# Nanobody mutations against a Streptomyces TetR family regulator

The target was a Streptomyces TetR family transcriptional regulator C-terminal domain-containing protein.

Target sequence: MRGCPFLDAAAEYPDPDSAVHSCARDRKLLMLRLVTDLVTELGCREPAALAEQLVTLADGAAARARVLDDPEYGRHARAAAEILLDHARTGTG

Starting nanobody, numbered sequentially along the chain: DVQLQASGGGSVQAGGSLRLSCVASQNIDSFLLLGWYRQVPGSQRERVALIAGSWTVYAGSVEGRFTISRDNAKNSIYLQMNNLKPEDSAVYYCRAAFVNEYWGQGTQVTVSS

Computed backbone of the complex, before any changes:
């Protein structure tokens, strides 16, 4: 299962007990944890909600990059994520 | 698929400097998170320095001594390490993440007293 595909693999193997589905689930939860830790360390407001929004952008960009054959599509998720980060800290300092 | 190639490690005396480089196979502007991590055998990998959008974050143990930077034209991330100490000895890994996550293969830094 090295390099487990995230969204597409889980959608094709909906049985929560399959090895492919479990790998995709574990990967999603790891990414959420890492992003949550980061936004918490940065001092952002409502870090759990922000982290969910950020990983949602990332998953959407990954799906579009594959379908549209644009491997750099993540630039759009990065740009949107920067807006969310700036908003989460606006009004302090 | 993005590949990261880390280099620039080596052996130096305490107080010395090294500059680590990490070259990406694609445009690094696609990633929100660009960073350097390090690991000593038997320990967990720890974050050393991170660019998160417009922010930079450093581990307390390296603040003031290390500087992370990027050069989008060269698709590269750098770690300038000054005033090195023996406790900085580790394998250093670059990371590019968000949207996807990629790790470099690591480069060894050894600081002798």
């Amino acid at each position: 299962m090295r390099g487990c595909p995230f969204l597409d693999a889980a959608a094709e193997y909906p049985d929560p007990d399959s090895a492919v589905h479990s790998c995709a689930r574990d990967r999603k939860l790891l990414m959420l944890r890492l992003v949550t830790d980061l936004v918490t360390e940065l001092g952002c407001r409502e870090p759990a909600a922000l982290a969910e929004q950020l990983v949602t952008l990332a998953d959407g960009a990954a799906a579009r990059a594959r379908v549209l054959d644009d491997p750099e599509y993540g630039r759009h998720a990065r740009a949107a994520a920067e807006i969310l980060l700036d908003h989460a800290r606006t009004g302090t300092g | 698929d993005v590949q990261l190639q880390a280099s620039g490690g080596g052996s130096v005396q305490a107080g010395g400097s090294l500059r680590l480089s990490c070259v990406a196979s694609q445009n690094i502007d696609s990633f929100l998170l660009l960073g350097w991590y390090r690991q000593v055998p038997g320990s967990q990998r720890e974050r050393v320095a991170l660019i998160a959008g417009s922010w930079t974050v450093y581990a307390g143990s390296v603040e003031g001594r290390f500087t992370i930077s990027r050069d989008n034209a060269k698709n590269s991330i750098y770690l300038q390490m000054n005033n090195l100490k023996p406790e900085d000895s580790a394998v250093y890994y670059c990371r590019a993440a968000f949207v996807n996550e990629y790790w470099g293969q690591g480069t060894q830094v050894t600081v002798s007293s």

All structures and binding effects here were computed, and only experiments could confirm them.

## The CDR3 and CDR1 loops

The first step introduced E101Q into the binder's CDR3, where E101 had no lasting contact with the target. With it in place, the binder was predicted to match the starting design, which remained the template, the best design so far. Q101 only grazed the target's L34, and the binder's S54 lost a hydrogen bond to the target's R89. The charge at 101 apparently mattered little.

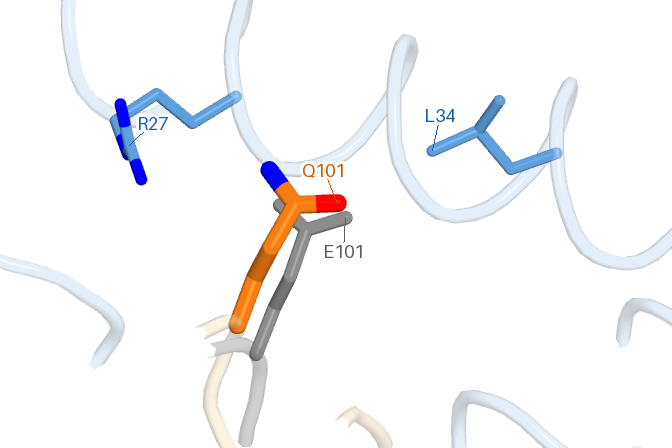
E101Q near the target's R27 and L34, with the old side chain gray, the new one orange and target residues blue. Here and below, any dashes link polar atoms that lie close in one sampled model; the text goes by what most predictions agree on, which may be fewer bonds.

The next step combined L32R in CDR1 with V99N in CDR3. L32 had rested against the target's R78, A81, E82 and L85, and V99 against its A58, A61 and G74. The complex was predicted to be far less stable, and the pair was dropped. The variant could not be placed reliably on the target. Burying polar groups in place of hydrocarbon is generally costly, but this step could not apportion the blame.

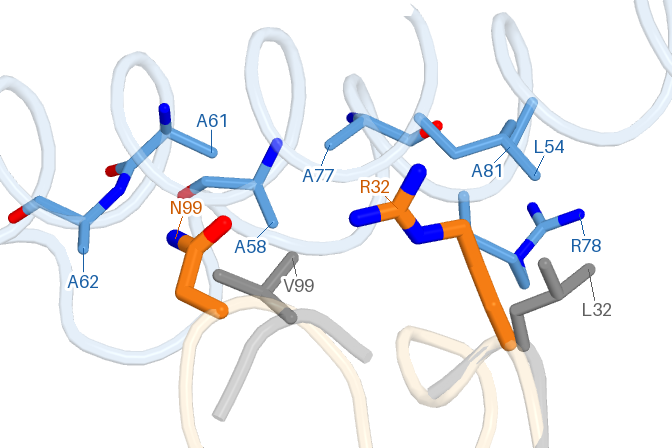
L32R and V99N laid onto the template's pose, near the target's A58, A61, R78 and A81.

L32Q then changed only the leucine beside the target's A81 and L85. It was predicted to be strongly unfavorable for binding and was discarded. The binding position was again uncertain. Glutamine is close to leucine in size, so its polar amide was the likelier problem.

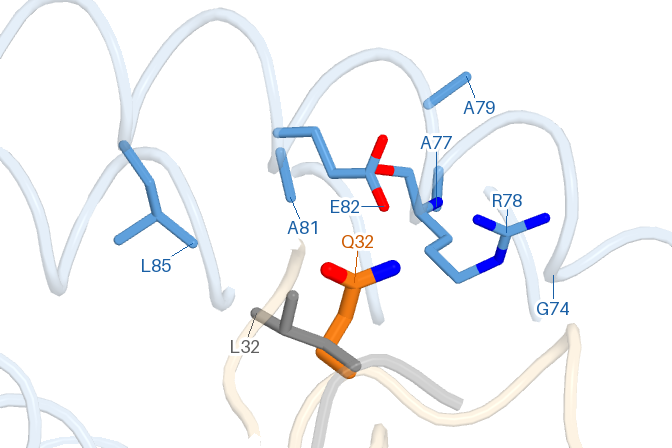
L32Q among the target's R78, A81, E82 and L85.

L32Y put an aromatic ring against the same stretch of target helix, R78 to L85. Predicted affinity fell, though less steeply, and leucine stayed. No trustworthy arrangement emerged. Tyrosine may have preserved some nonpolar contact while fitting less well than the compact, branched leucine.

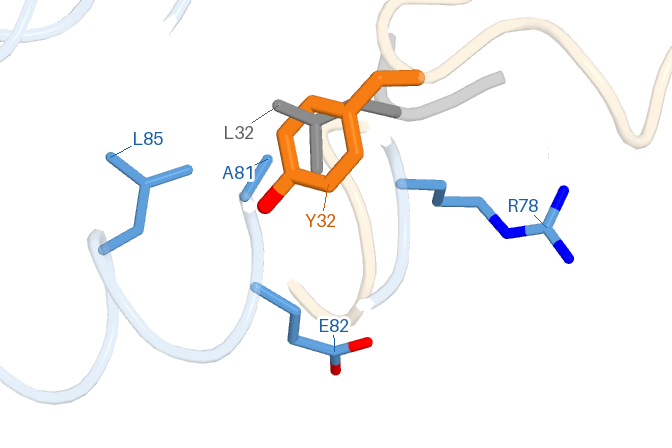
L32Y beside the target's R78, A81, E82 and L85.

F98G removed the CDR3 side chain that lay against the target's L54, A58 and A81. With this mutation, the binder was predicted to fall far short of the template, which kept F98. The model found no dependable way to seat the variant. Glycine probably left a hydrophobic hollow unfilled and may also have loosened the loop.

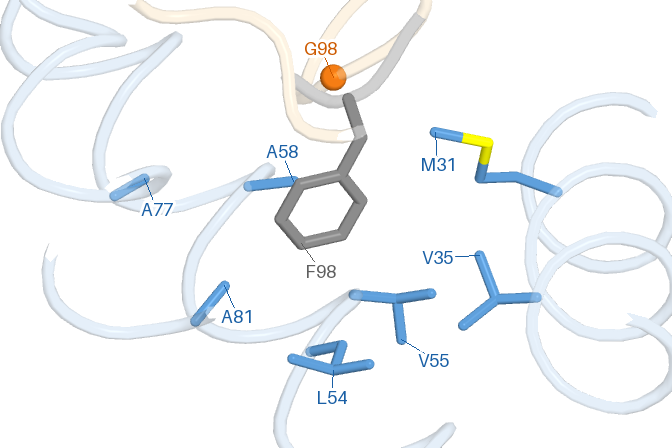
F98G laid onto the template's pose, near the target's L54, A58 and A81.

Q26W enlarged a CDR1 residue that had only brushed the target's P71 and E72. The complex was expected to be about as stable as before, so the template stood. W26 lay against both residues and hydrogen-bonded to the P71 backbone, while the binder lost the S54 bond to the target's R89 and the V99 contact with its A61. Gains at this target loop may have been offset by those losses.

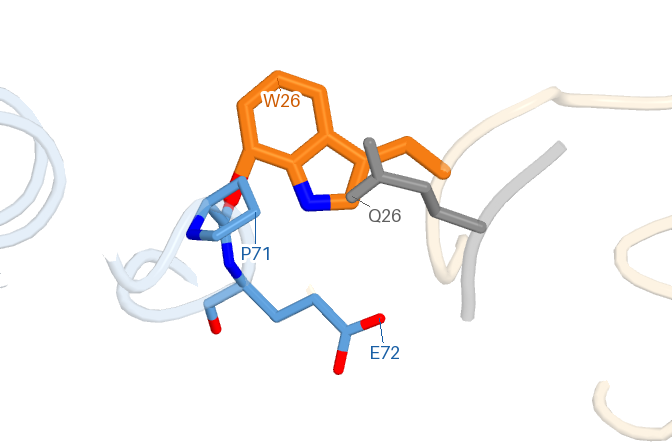
Q26W next to the target's P71 and E72.

L32R was next tested alone, replacing the leucine that touched the target's R78, A81, E82 and L85. It was predicted to be highly unfavorable for binding and was rejected. Its placement was unresolved, but a long, charged side chain plausibly suited neither the nonpolar surface nor the nearby target R78. L32R was thus enough to produce a large loss, leaving the effect of V99N unknown.

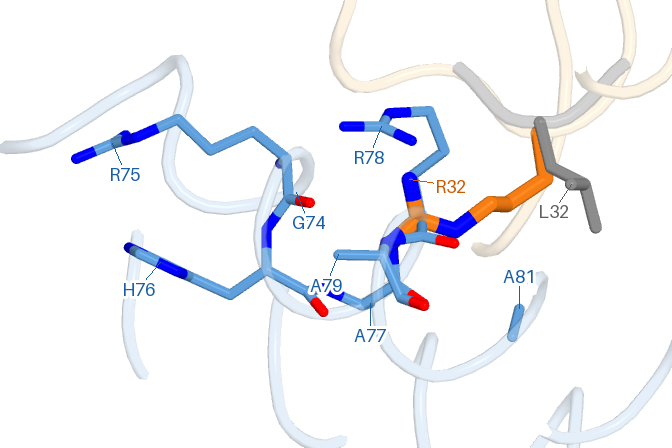
L32R laid onto the template's pose, near the target's A77, R78 and A81.

D29K reversed a charge in CDR1, where D29 had made a salt bridge and a backbone hydrogen bond with the target's R78. The affinity estimate went down, and the template kept D29. No reliable contacts could be assigned. Repulsion between lysine and R78 was a reasonable explanation, although this did not show that an acid was required.

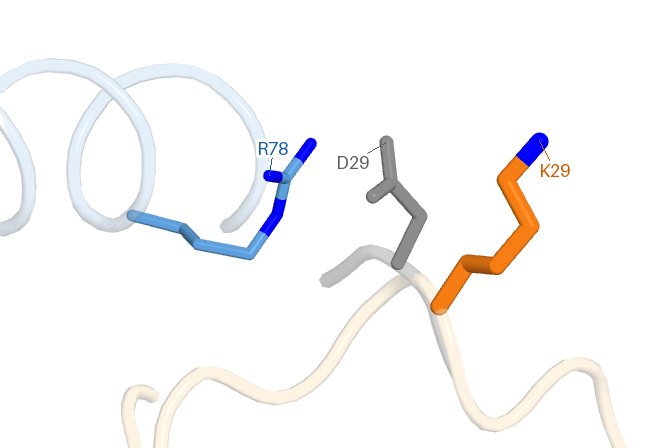
D29K facing the target's R78.

F98I offered a smaller hydrophobic side chain in place of the ring against the target's L54, A58 and A81. With isoleucine there, the binder was predicted to underperform the template, and the mutation was set aside. The bound arrangement was uncertain. The loss was milder than with glycine, suggesting that nonpolar bulk helped but that phenylalanine filled the space better.

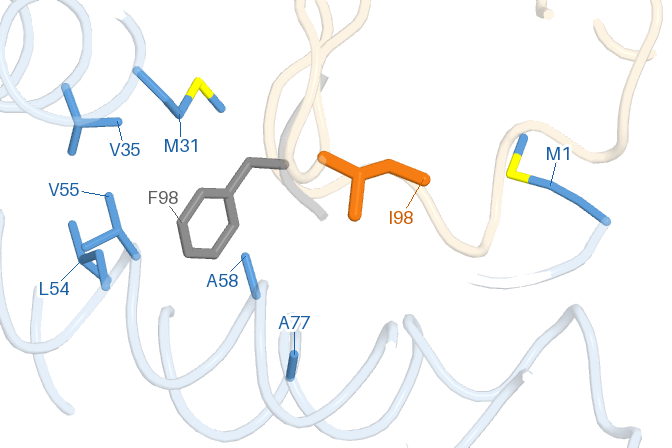
F98I near the target's M31, V35, L54 and A58.

I28L rearranged a CDR1 side chain that had no steady hold on the target. The modelled complex was about equally stable, and the mutation was not kept. L28 made no lasting contact either, which probably explained the tolerance. Elsewhere, the binder's Q26 gained a hydrogen bond to the target's P71 backbone, and the S54 bond to R89 vanished again without evident cost.

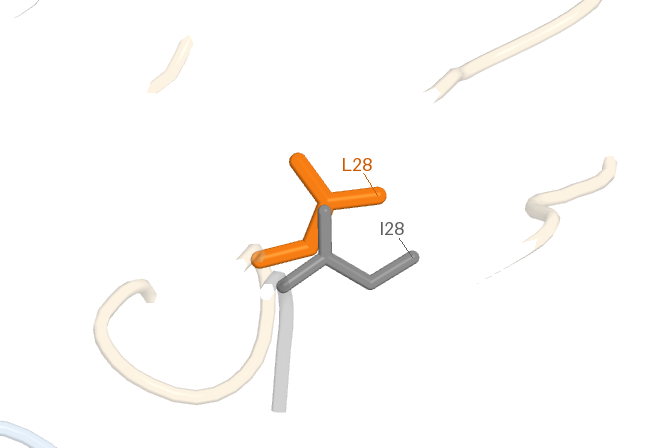
I28L, with no target residue close enough to be drawn.

## CDR2 and CDR1 along the target's helices

S54R replaced the CDR2 serine that had hydrogen-bonded to the target's R89. It was predicted to be favorable for binding, and the variant became the template. R54 lay against the target's D86 and formed a salt bridge with it. The binder's W55 also gained a hydrogen bond to D86, while losing touch with the target's C44. Arginine's reach and charge probably let it exchange a dispensable bond for a firmer pairing.

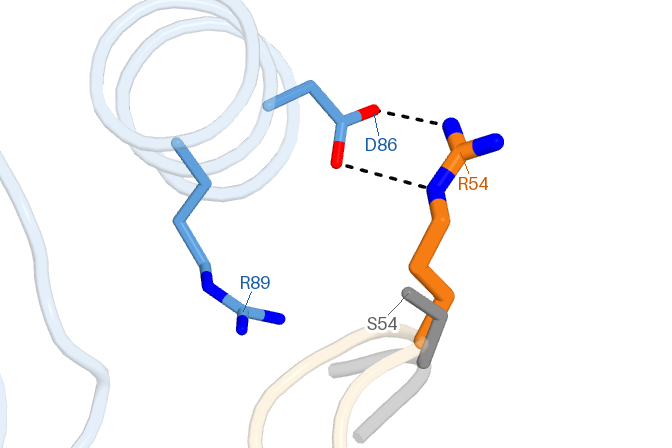
S54R beside the target's D86 and R89.

D29L and L33F came together in CDR1. D29 had held the target's R78 through its charge and backbone, and L33 had touched the target's L38. Predicted affinity rose, and both mutations joined the template. L29 gave up the salt bridge but kept the backbone bond and lay along R78, whose side chain has a hydrocarbon stem. F33 reached the target's V39 as well as L38. The binder shifted, bringing its L32 to the target's L54 and its L50 and A52 to L42, while V99 left the target's A62. Broader hydrophobic contact was the likely benefit, but neither mutation could be credited alone.

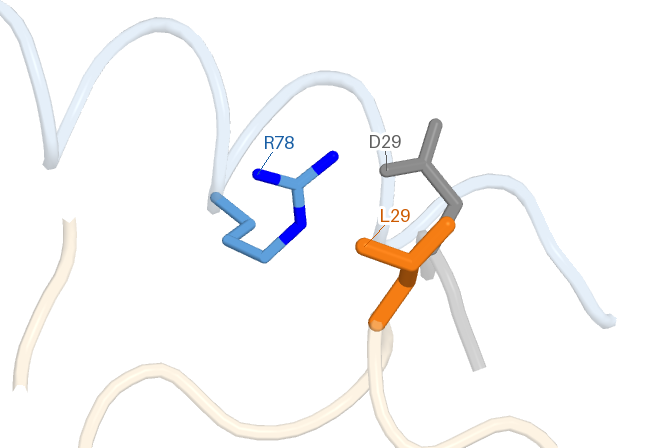
D29L alongside the target's R78.

F33M exchanged the ring against the target's L38 and V39 for a flexible chain. With methionine in place, the binder was predicted to perform far worse than the template, so F33 stayed. M33 touched the target's V35 and L38. The binder's R47 and V57 gained contact with the target's E41, but L29, L32 and L50 lost their packing against its R78, L54 and L42, respectively. Hydrophobicity alone seemed insufficient, perhaps because the stiffer ring helped seat neighboring residues.

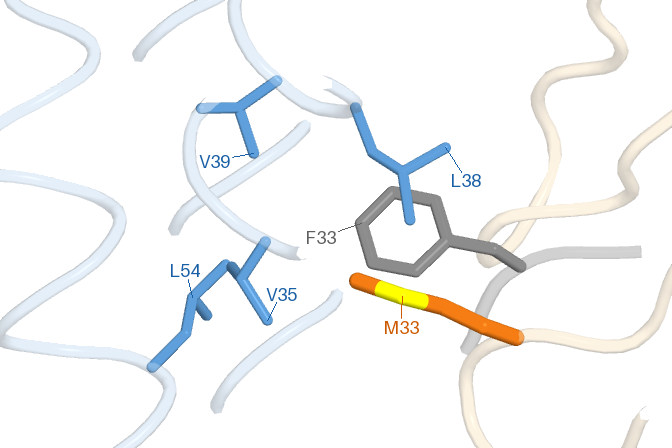
F33M among the target's V35, L38, V39 and L54.

L29F and F33R then altered both positions, where L29 had met the target's R78 and F33 its L38 and V39. The complex was predicted to be much less stable, and neither mutation was retained. The binder sat in a different orientation, with F29 lacking any steady contact and R33 forming salt bridges to the target's D37 and E41. These apparently could not replace the lost hydrophobic contacts and backbone bond, though the mutations' separate effects were unknown.

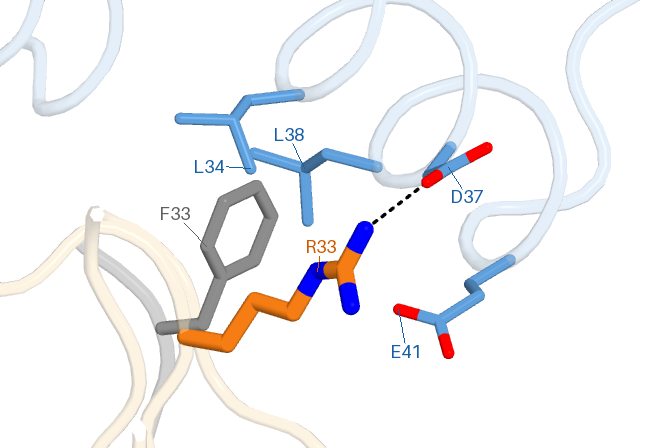
F33R near the target's L34, D37, L38 and E41, with the template laid onto the new pose.

L32Y was paired next with W55Q in CDR2. L32 now touched the target's L54, A81 and L85, while W55 covered its L42, D86, R89 and T90 and hydrogen-bonded to D86. The pair was predicted to be unfavorable for binding and was dropped. Y32 hydrogen-bonded to the target's E82, Q55 to its D86 and R89, and the binder's R54 gained a salt bridge with E82. However, F98 lost the target's A77 and R78, and V99 lost its A58. The added polar bonds probably did not repay the weakened CDR3 packing. Since L32Y had already fared poorly alone, W55Q could not be judged separately.

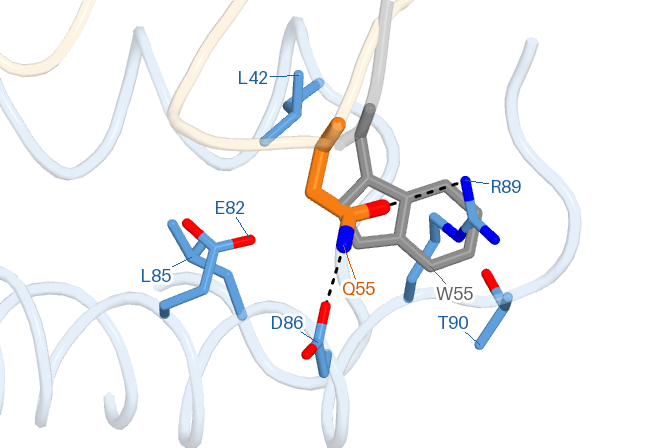
W55Q near the target's L42, D86, R89 and T90.

A52I enlarged a small CDR2 side chain that touched the target's L42. The computed affinity went up, and I52 entered the template. It still met L42, but the binder shifted so that V57 reached the target's E41 and V99 regained its A62. The binder's L32, F33 and L50 lost contact with the target's L54, V39 and L42, respectively. Isoleucine may have covered L42 more fully, though this exchange of contacts did not clearly explain the gain.

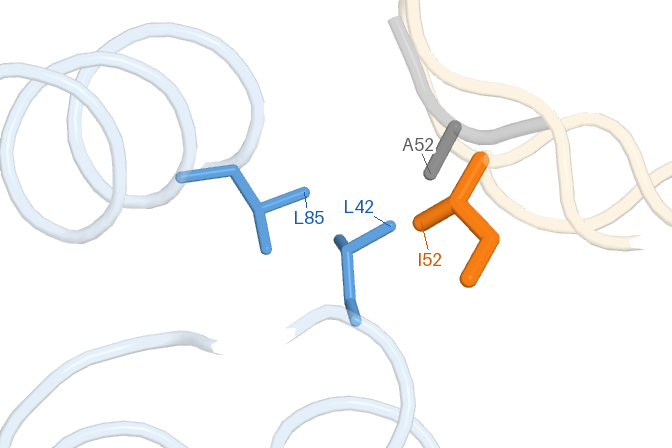
A52I near the target's L42 and L85.

G53D added an acid to CDR2, where glycine had only skimmed the target's E82. With it, the binder was predicted to lag far behind the template, and G53 stayed. D53 formed a salt bridge with the target's R78 but pressed against the like-charged E82, and the binder's R70 came close to R78. Although F98 gained the target's L54, L29 lost its packing against R78, and L32 lost both R78 and A81. Repulsion and disturbed CDR1 packing probably outweighed the gains.

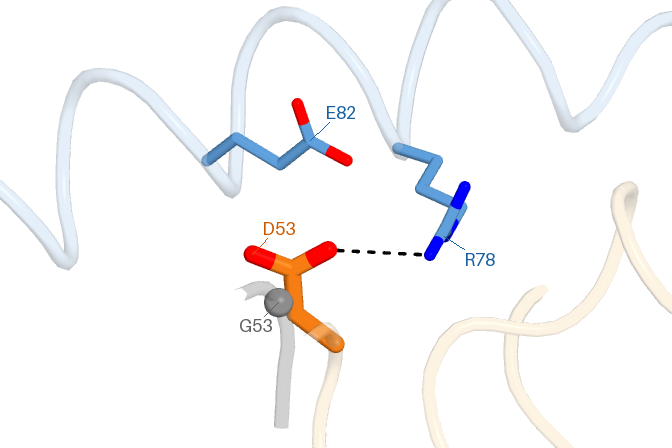
G53D near the target's R78 and E82.

L29G in CDR1 was combined with L50F in CDR2. L29 had lain along the target's R78 and bonded to it through the backbone, and L50 had touched the target's L38. Predicted stability was about unchanged, so the template was retained. G29 kept the backbone bond, and F50 still met L38. The binder's F31 gained a backbone bond to R78 and its R47 a salt bridge to the target's D37, but L32 lost R78 and the binder's R70 drew near that like charge. The side chain at 29 may have been dispensable, or other changes may have compensated.

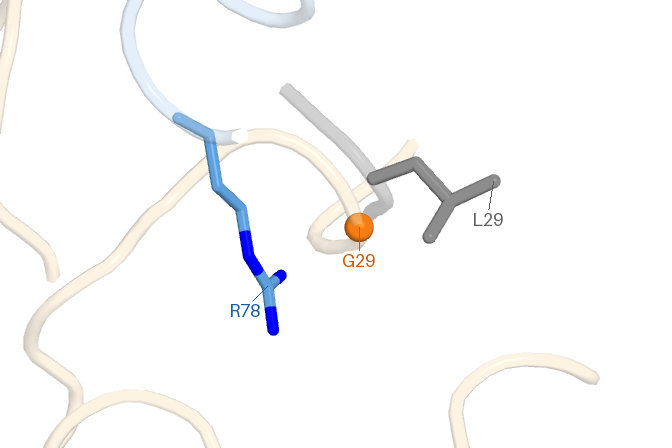
L29G beside the target's R78.

## The interface as a whole

The best design carried D29L, L33F, A52I and S54R, and was predicted to bind far better than the starting nanobody.

Final sequence: DVQLQASGGGSVQAGGSLRLSCVASQNILSFLFLGWYRQVPGSQRERVALIIGRWTVYAGSVEGRFTISRDNAKNSIYLQMNNLKPEDSAVYYCRAAFVNEYWGQGTQVTVSS

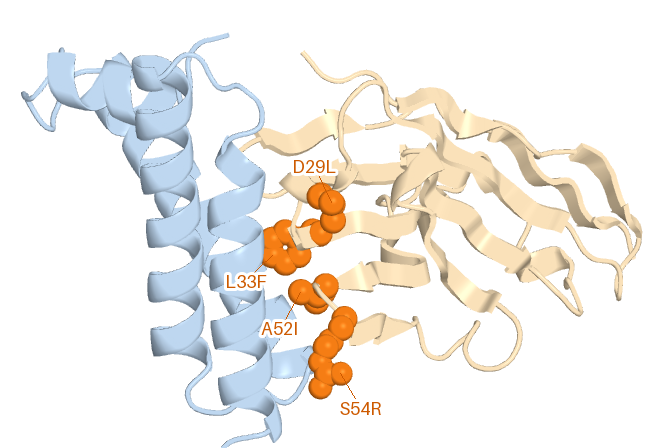
The final complex, with the target pale blue, the binder pale orange and the side chains that differ from the start as orange spheres.

The predictions favored a hydrophobic center on the binder: leucine at 32 against the target's R78, A81 and L85, and phenylalanine at 98 against its A58, A77, R78 and A81. The binder's V99 extended this surface to the target's A58 and A62, but was never varied alone. Phenylalanine at 33 and isoleucine at 52 suited the target's V35, L38 and L42, with W55 lying against its L42 and R89.

Around that center, the predictions favored arginine at binder position 54 to pair with the target's D86, while the untested framework R47 paired with its E41. At 29, a backbone bond to the target's R78 appeared more important than a salt bridge. The mutations tried at 26, 28 and 101 made little difference.

The predictions argued against polar or bulky replacements at binder position 32, smaller side chains at 98, methionine at 33, lysine at 29 and aspartate at 53. Added polar bonds were not favored when they came at the expense of the hydrophobic packing.